# Reshaping a nanobody against a bacterial nucleotidyltransferase domain

The surface this nanobody covered began at the target's exposed N-terminus, ran along a helix bearing leucine and phenylalanine, and ended among charged loops and a short strand. The target was a bacterial polymerase beta nucleotidyltransferase domain-containing protein. Every structure and binding outcome here came from computation, and none was measured.

Target sequence: MFLTKEKVQILNAVFARISKDDCIVFLFGSHATGETVRGSDVDIGILSRSAISAKDFVEIEEDVNNNTAGLKKIDLVDFSTVSKKIRQEALKEIKIWHEGKNCRGLLRNLKRA

Starting nanobody: QVQLVESGGGSVQAGGSLRLSCVASGDTDRVYTVGWFRQAPGKEREGVAALELVSGRTYYADSVKGRFTVSLDNAKNTVYLQMNSLKPEDTALYYCAASEYDDDDFFDNTDDLYWGQGTQVTVSA

Predicted starting complex, target first:
């Protein structure tokens, strides 16, 4: 199967406010590690070359979660603003969903800190 | 790895129609753009049609706009190219291609694409 409706909906919500060329979108947490329990949130990280305004982030989060008729909540995290401790833990194992063409090296730099 | 297998090529008279199919297998959930290229004898390979899977946006070479339509049936893992009002100039080997990237340079940056083996389309006057 190609991309699922859920993945397409999440990516469309992000790309409506952030250029797809300038961001990385990835799965982290239990869904990236395969250690899911029933009802686990789906943890989605965004890393953008440019700062994401608070307005844009709230709008993405609202769009993503307004489409959650299912049992899971989408937990959206802006990785340009997270603490170093959170970043180090979360980035141990991720699944990249999207890597924009202007973002080469950006994830590597984030992991080095 | 993604594997692509084309079918549906053949011979047709000018003005006719053909539908090409491309069945994808393997890691298809890593594919973000699919499309079609073609190469006529003695010419460079050129982009024909592309479909971005997230946006649903389609792109076409100017020479085929309004005549060709690219589409996807996700349940069948199949990409289609509907070719209408065919011309002798459409004679070529048609390739299905797929990208892991959601970039708008699918036609221009072909180094990282997955490719099928191709299916021949021949349009006679």
């Amino acid at each position: 199967m190609f991309l699922t409706k859920e993945k397409v909906q999440i990516l469309n919500a992000v790309f409506a406010r952030i250029s797809k060329d300038d961001c990385i979108v990835f799965l982290f947490g239990s869904h990236a590690t395969g250690e899911t329990v029933r009802g686990s949130d789906v943890d989605i990280g965004i890393l953008s070359r440019s700062a994401i305004s608070a307005k844009d982030f709230v709008e993405i989060e609202e769009d993503v979660n307004n489409n959650t008729a299912g049992l899971k909540k989408i937990d959206l995290v802006d990785f340009s603003t997270v603490s170093k401790k959170i970043r180090q833990e979360a980035l141990k194992e991720i699944k990249i969903w999207h890597e924009g063409k202007n973002c080469r090296g950006l994830l590597r730099n984030l992991k080095r800190a | 790895q993604v594997q692509l297998v084309e079918s549906g090529g053949g011979s047709v008279q000018a003005g006719g129609s053909l539908r090409l199919s491309c069945v994808a297998s393997g890691d298809t959930d890593r594919v973000y753009t699919v499309g079609w290229f073609r190469q006529a004898p003695g010419k460079e390979r050129e982009g024909v049609a592309a479909l971005e899977l997230v946006s649903g946006r389609t792109y076409y070479a100017d020479s085929v706009k309004g005549r060709f339509t690219v589409s996807l049936d996700n349940a069948k893992n199949t990409v289609y190219l509907q070719m209408n009002s065919l011309k002798p100039e459409d004679t070529a080997l048609y390739y299905c291609a797929a990208s892991e990237y959601d970039d708008d340079d699918f036609f221009d940056n072909t180094d990282d694409l997955y490719w099928g083996q191709g299916t021949q389309v021949t349009v006679s006057a």

Numbering is sequential along each chain rather than by an antibody scheme. All substitutions were in the nanobody, and each mutant was built on and compared with the current lead, initially the starting design.

## Y32→R and Y101→D

In CDR1, Y32 lay against target L3 and L11 and hydrogen-bonded to target K7 and the W97 backbone. Y101, in CDR3, grazed target E99. Predicted affinity fell sharply, and the mutant could not be placed reliably. Arginine may have been a poor replacement for a ring between leucines and beside a lysine, though the aspartate could also have contributed.

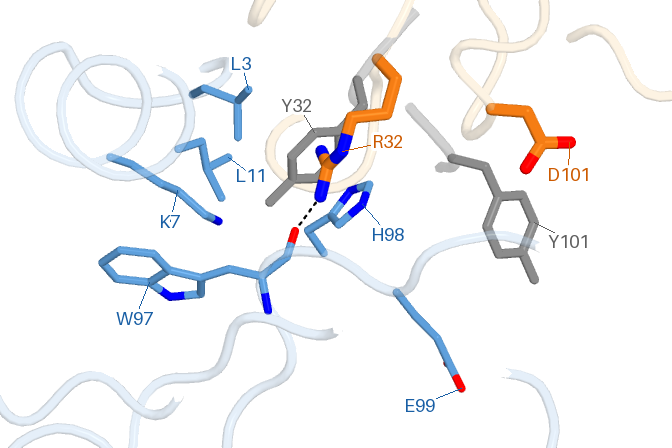
Y32→R and Y101→D near target L3, K7, L11, W97 and E99, with old side chains gray, new ones orange and target residues blue. Here and below, any dashes link polar atoms that lie close in one sampled model; the discussion ignores those that don't recur across predictions.

## D103→P

D103 of CDR3 sat near the like-charged target D21. The proline mutant scored far below the lead, with no dependable binding geometry. Removing the charge was evidently not enough, and proline may have distorted the loop.

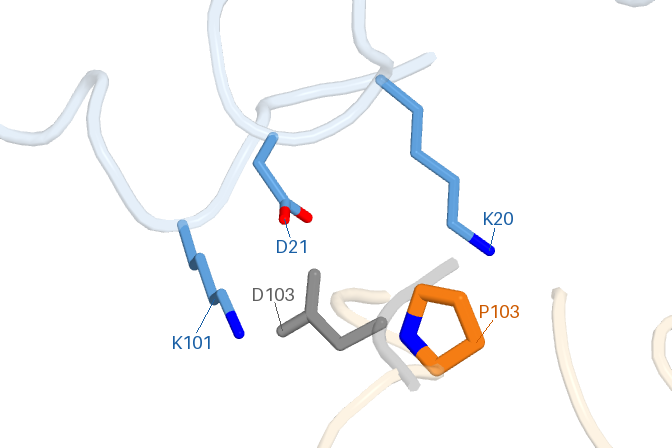
D103→P, overlaid on the earlier pose, with target K20, D21 and K101.

## D102→E and D103→H

Next to D103 and its unfavorable charge pairing, D102 held target K20 through a salt bridge and a backbone hydrogen bond. This mutant was predicted to bind worse. E102 kept the hydrogen bond but lost the bridge, and H103 only brushed K20. New contacts, from Y101 to target E99 and D112 to target R104, apparently did not compensate.

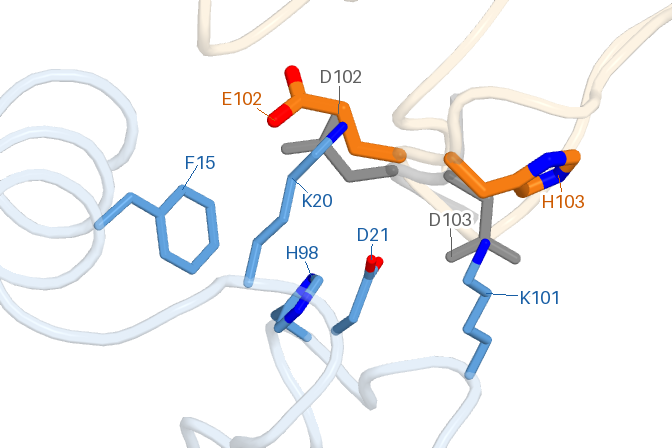
D102→E and D103→H with target F15, K20, D21, H98 and K101.

## Y101→R

Y101 had only its glancing contact with target E99. With arginine there, predicted affinity rose, and this mutant became the current lead. R101 found no lasting partner, but the nanobody's D104 no longer sat near target D21. A positive charge may have helped indirectly by rearranging this very acidic loop.

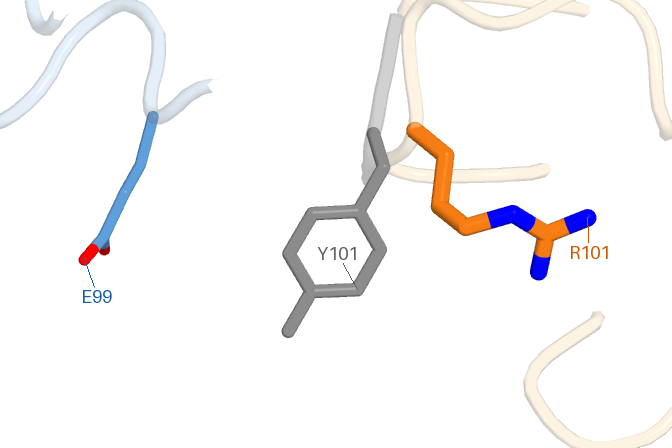
Y101→R beside target E99.

## V34→M and V54→F

V34 in CDR1 touched target F2. V54 in CDR2 nestled against target L11, N12 and F15, with its backbone hydrogen-bonded to N12. The pair scored far below the lead, and its placement was uncertain. Either larger side chain could have crowded a close hydrophobic fit.

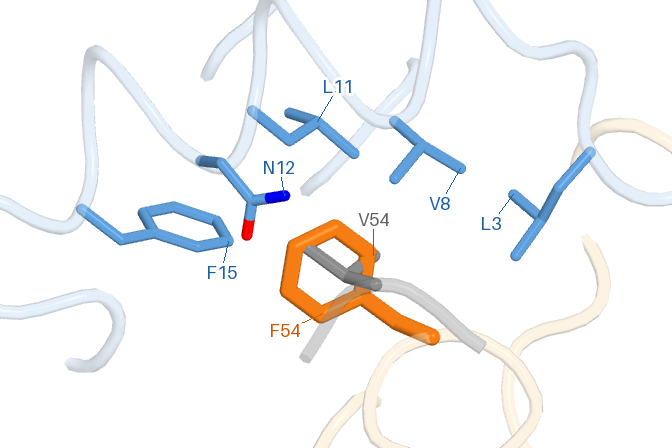
V54→F among target L3, V8, L11, N12 and F15.

## L53→F and D102→N

L53 of CDR2 rested against target F2, and D102 was salt-bridged to target K20. Predicted affinity fell. F53 reached both F2 and L3, while N102 kept the backbone bond to K20 and touched target H98. Losing the salt bridge to a neutral amide was a plausible cost.

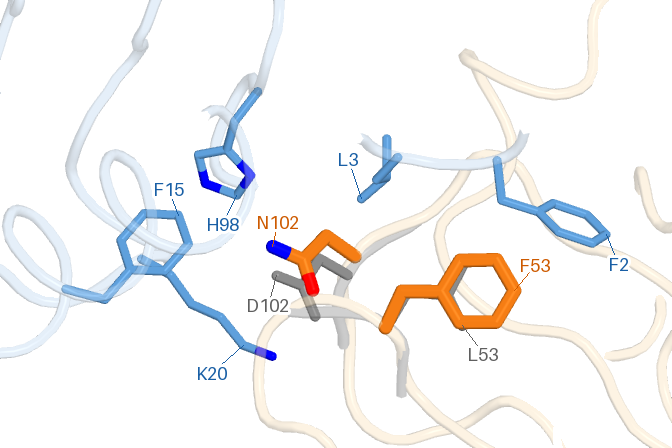
L53→F and D102→N with target F2, L3, F15, K20 and H98.

## D29→L and V54→P

The backbone of D29, in CDR1, hydrogen-bonded to target M1 and K7, while V54 sat against the helix. This mutant was predicted to bind far worse and had no convincing pose. Proline lacks a backbone NH, so it may have broken the bond to target N12.

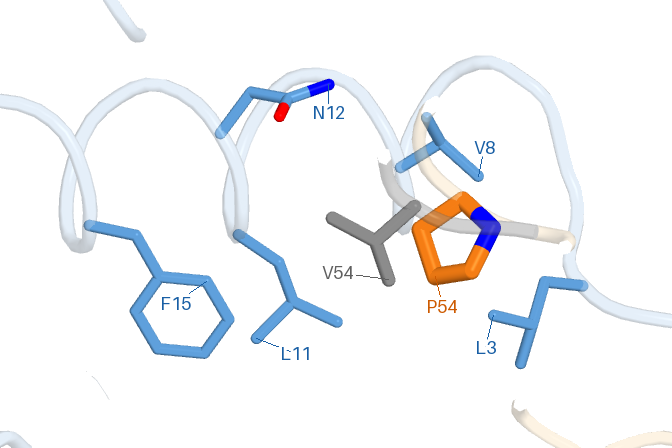
V54→P, overlaid on the earlier pose, with target L11, N12 and F15.

## E52→N and R101→D

E52 of CDR2 only skimmed target K20 in this lead, and R101 had no stable contact. The mutant scored far below the lead. Neither new residue engaged the target, and V54 lost its packing against target N12. Adding another acid to CDR3 may have hurt, but the direct contacts explained little.

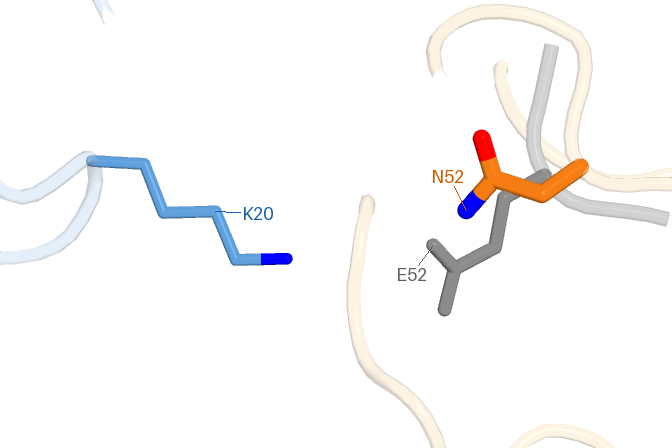
E52→N near target K20.

## V54→I and D102→R

V54 fitted against target L11, N12 and F15, and D102 paired with target K20. Predicted affinity dropped steeply, leaving no trustworthy model of the complex. Arginine would have replaced attraction to K20 with repulsion, so the effect of isoleucine's extra carbon remained unclear.

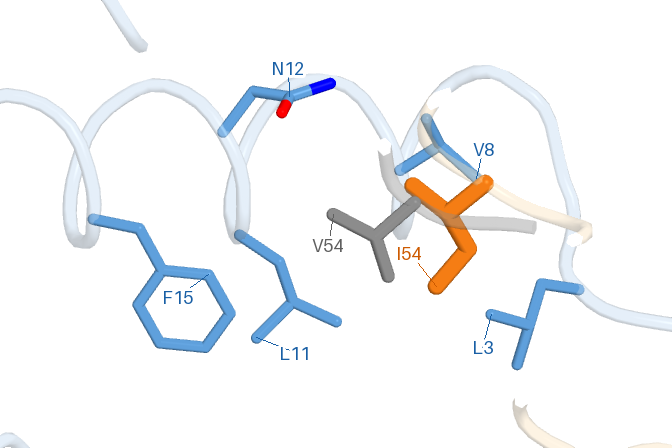
V54→I, overlaid on the earlier pose, with target L11, N12 and F15.

## D29→K and D103→M

D29 made backbone bonds to target M1 and K7, while D103 now just grazed target K20. The mutant was predicted to bind much worse, and its position was unresolved. A lysine near K7 and the target's amino terminus may have been repelled, though methionine's part was unknown.

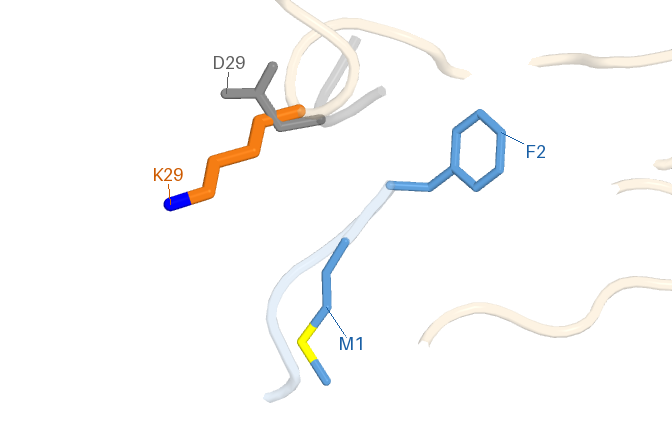
D29→K beside target M1 and F2.

## T33→V and D103→Y

T33 in CDR1 had no persistent target contact, and D103 had little beyond its brush with K20. This mutant scored above the lead and replaced it. Y103 hydrogen-bonded to the backbone of target E99 and lay against G100 and K101, while the nanobody's D104 gained a salt bridge to target K20. A long ring tipped with a hydroxyl seemed well suited to reaching that loop. V33 still made no steady contact, but an indirect contribution could not be excluded.

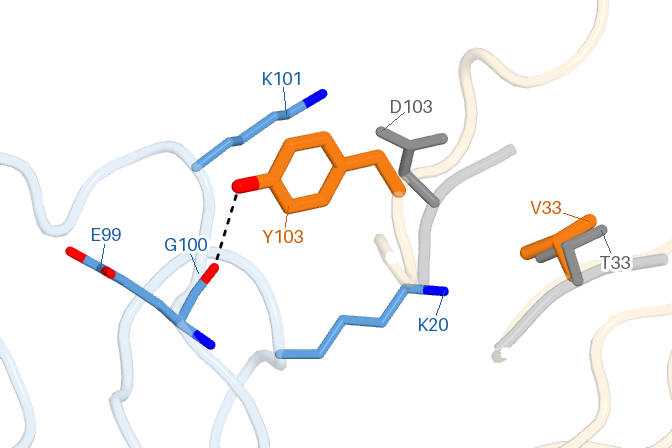
T33→V and D103→Y with target K20, E99, G100 and K101.

## S55→N and D102→L

S55 in CDR2 lightly touched target N12, and D102 bridged to target K20. Predicted affinity fell a long way. N55 remained marginal, and L102 settled against target F15 and K20, keeping the backbone bond. Both its own salt bridge and one that E52 made to K20 in this lead were gone, and hydrophobic contact probably could not replace them.

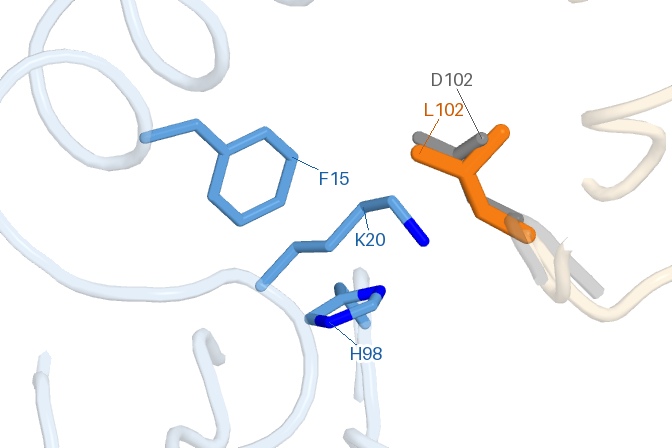
D102→L with target F15, K20 and H98.

## R57→K

R57, in CDR2, had no sustained contact with the target. The mutant scored about level with the lead, which was retained. Lysine preserved the charge and likewise found no partner.

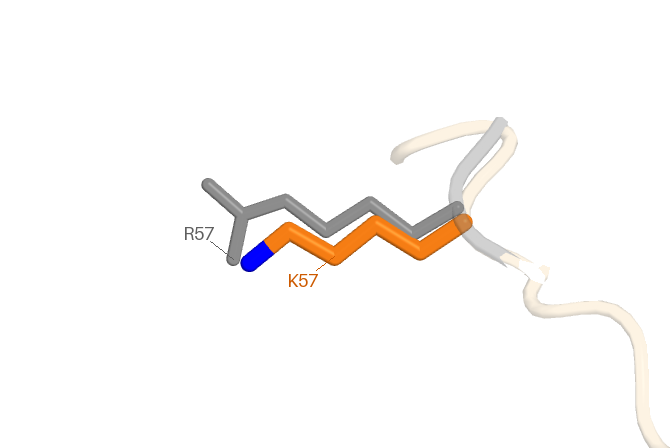
R57→K, with no target residue close enough to draw.

## V31→P

V31 of CDR1 leaned against target F2. Proline here was predicted to bind far worse, and no reliable pose emerged. In this sequence, it may have disturbed the loop that cradled the target's N-terminus.

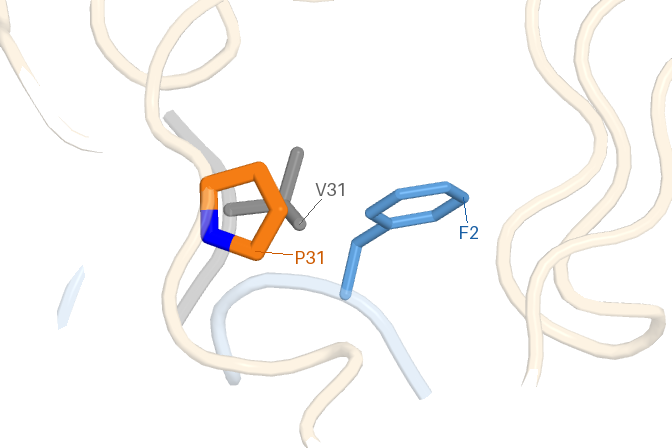
V31→P beside target F2.

## D111→E

D111 lay in CDR3 without a regular target partner. Predicted affinity was essentially unchanged, and the lead stayed. The longer acid also remained unengaged, as might be expected away from the interface.

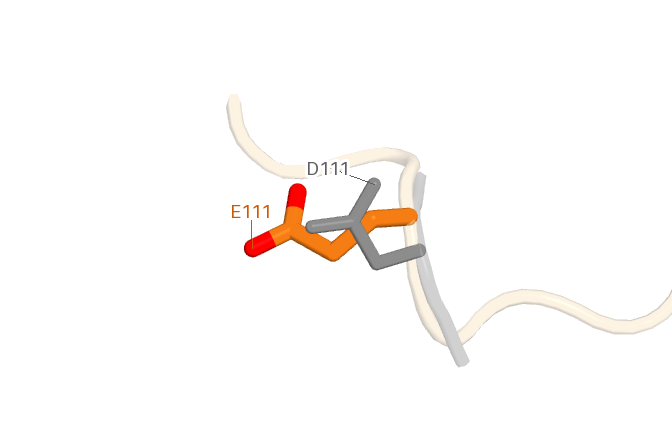
D111→E, with no target residue within drawing range.

## T28→S and V54→L

T28 in CDR1 hydrogen-bonded to the backbone of target M1 and touched F2, while V54 occupied its site on the helix. The mutant scored well below the lead, a large loss. S28 kept both interactions. L54 reached target L3 and V8 but no longer packed against N12, and the Y32 bond to target K7, the V34 contact with F2 and the E52 bridge to K20 all vanished. Despite a new bond from N77 to the F2 backbone, the longer leucine may have pushed the interface out of register.

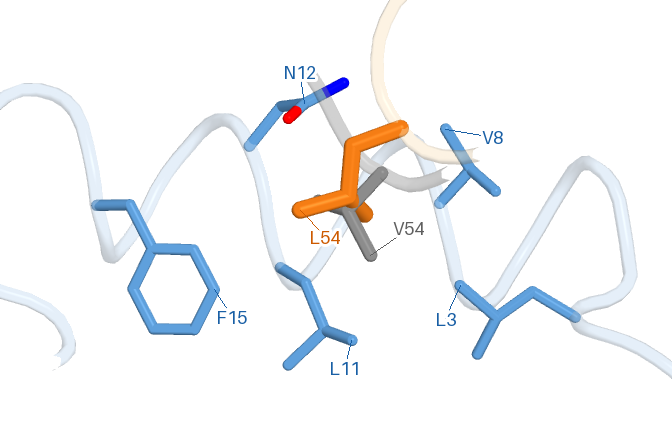
V54→L among target L3, V8, L11, N12 and F15.

## V31→N and L53→S

V31 and L53 both pressed against target F2. Predicted affinity plunged, and the complex could not be modelled with confidence. Two polar residues probably made a poor socket for a phenyl ring.

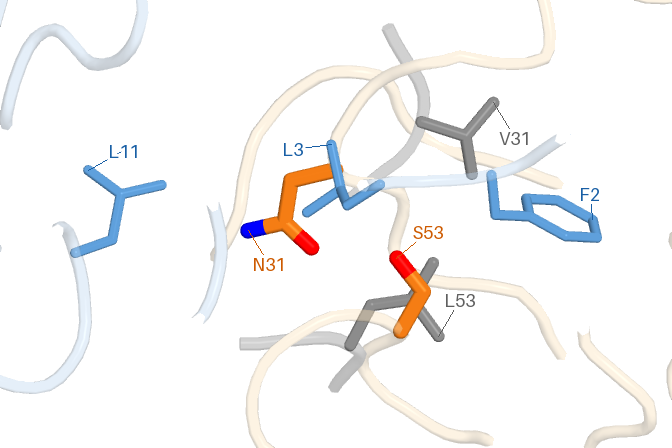
V31→N and L53→S, overlaid on the earlier pose, with target F2, L3 and L11.

## T28→M and D104→Y

T28 bonded to the target's M1 backbone and touched F2, and D104 in CDR3 formed a salt bridge with target K20. The mutant was predicted to bind far worse. M28 touched M1 and F2, and Y104 touched target K101, but neither kept its polar interaction. Y32 also lost its bond to target K7, and Y103 lost its hold on E99 and G100. Trading specific bonds for bulk likely loosened both ends of the interface.

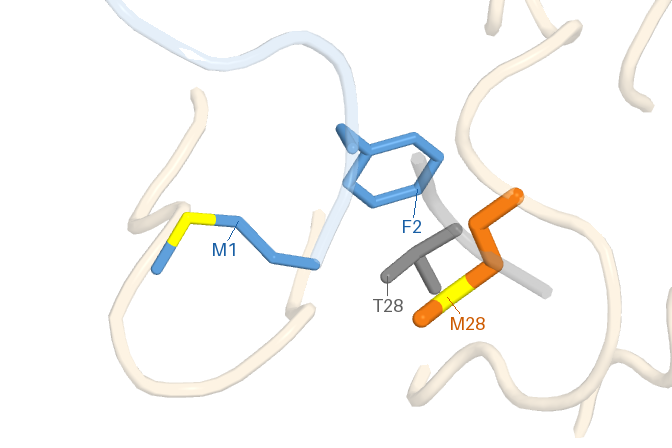
T28→M beside target M1 and F2.

## V31→P and E52→Y

V31 lay against target F2, and E52 was salt-bridged to target K20. Predicted affinity rose, making this the new lead. P31 only grazed F2 and L3, Y52 only grazed K20, and T28 and V34 lost contact with F2, so the contacts did not explain the gain. Since V31→P alone had scored far below the same lead, E52→Y made the difference in the proline's presence. Tyrosine was never tried without it.

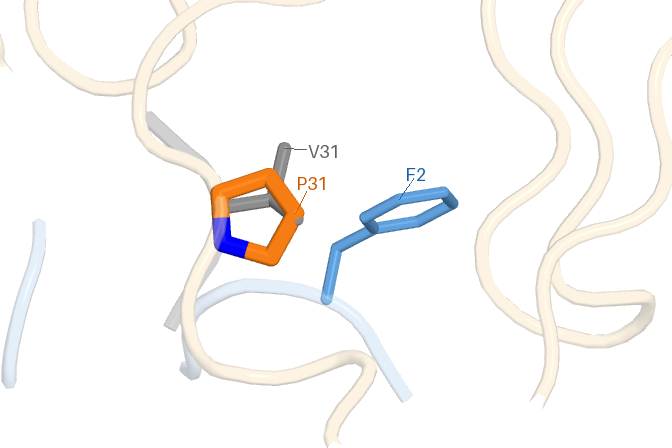
V31→P next to target F2.

## What the target wanted from a binder

That last mutant was the best overall, carrying V31→P, T33→V, E52→Y, Y101→R and D103→Y. It had a confidently modelled interface and was predicted to bind far better than the starting design.

Final nanobody: QVQLVESGGGSVQAGGSLRLSCVASGDTDRPYVVGWFRQAPGKEREGVAALYLVSGRTYYADSVKGRFTVSLDNAKNTVYLQMNSLKPEDTALYYCAASERDYDDFFDNTDDLYWGQGTQVTVSA

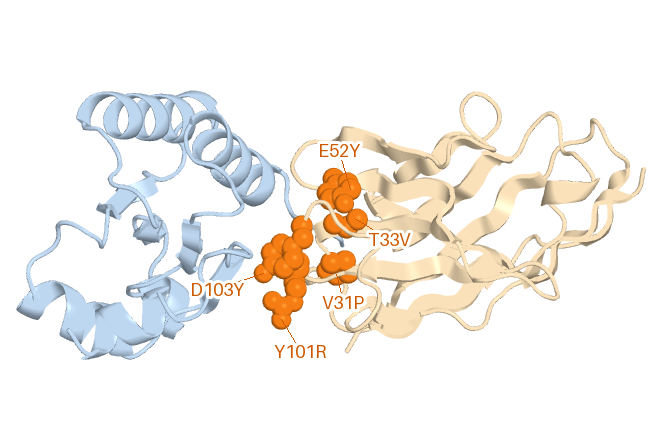
The final complex, with the target pale blue, the nanobody pale orange and side chains changed from the start as orange spheres.

The predictions favored a largely hydrophobic socket for target F2, built from L53 and framework residues A24, L72, N74 and V79. T28, D29, N74 and N77 secured the target's N-terminal backbone with hydrogen bonds. Along the helix, they favored tyrosine at 32, combining packing with polar bonds, and a compact valine at 54. Every replacement at those two positions scored far lower, although each came with a second substitution.

In CDR3, the predictions favored aspartates at 102 and 104 for target K20, tyrosine at 103 for the E99 to K101 stretch, and arginine over tyrosine at 101. Conservative swaps at 57 and 111 mattered little. They argued against proline at 103 and, less cleanly, against extra bulk at 54, polar replacements at 31 and 53, and giving up the aspartates facing K20. Proline at 31 was favored only alongside tyrosine at 52.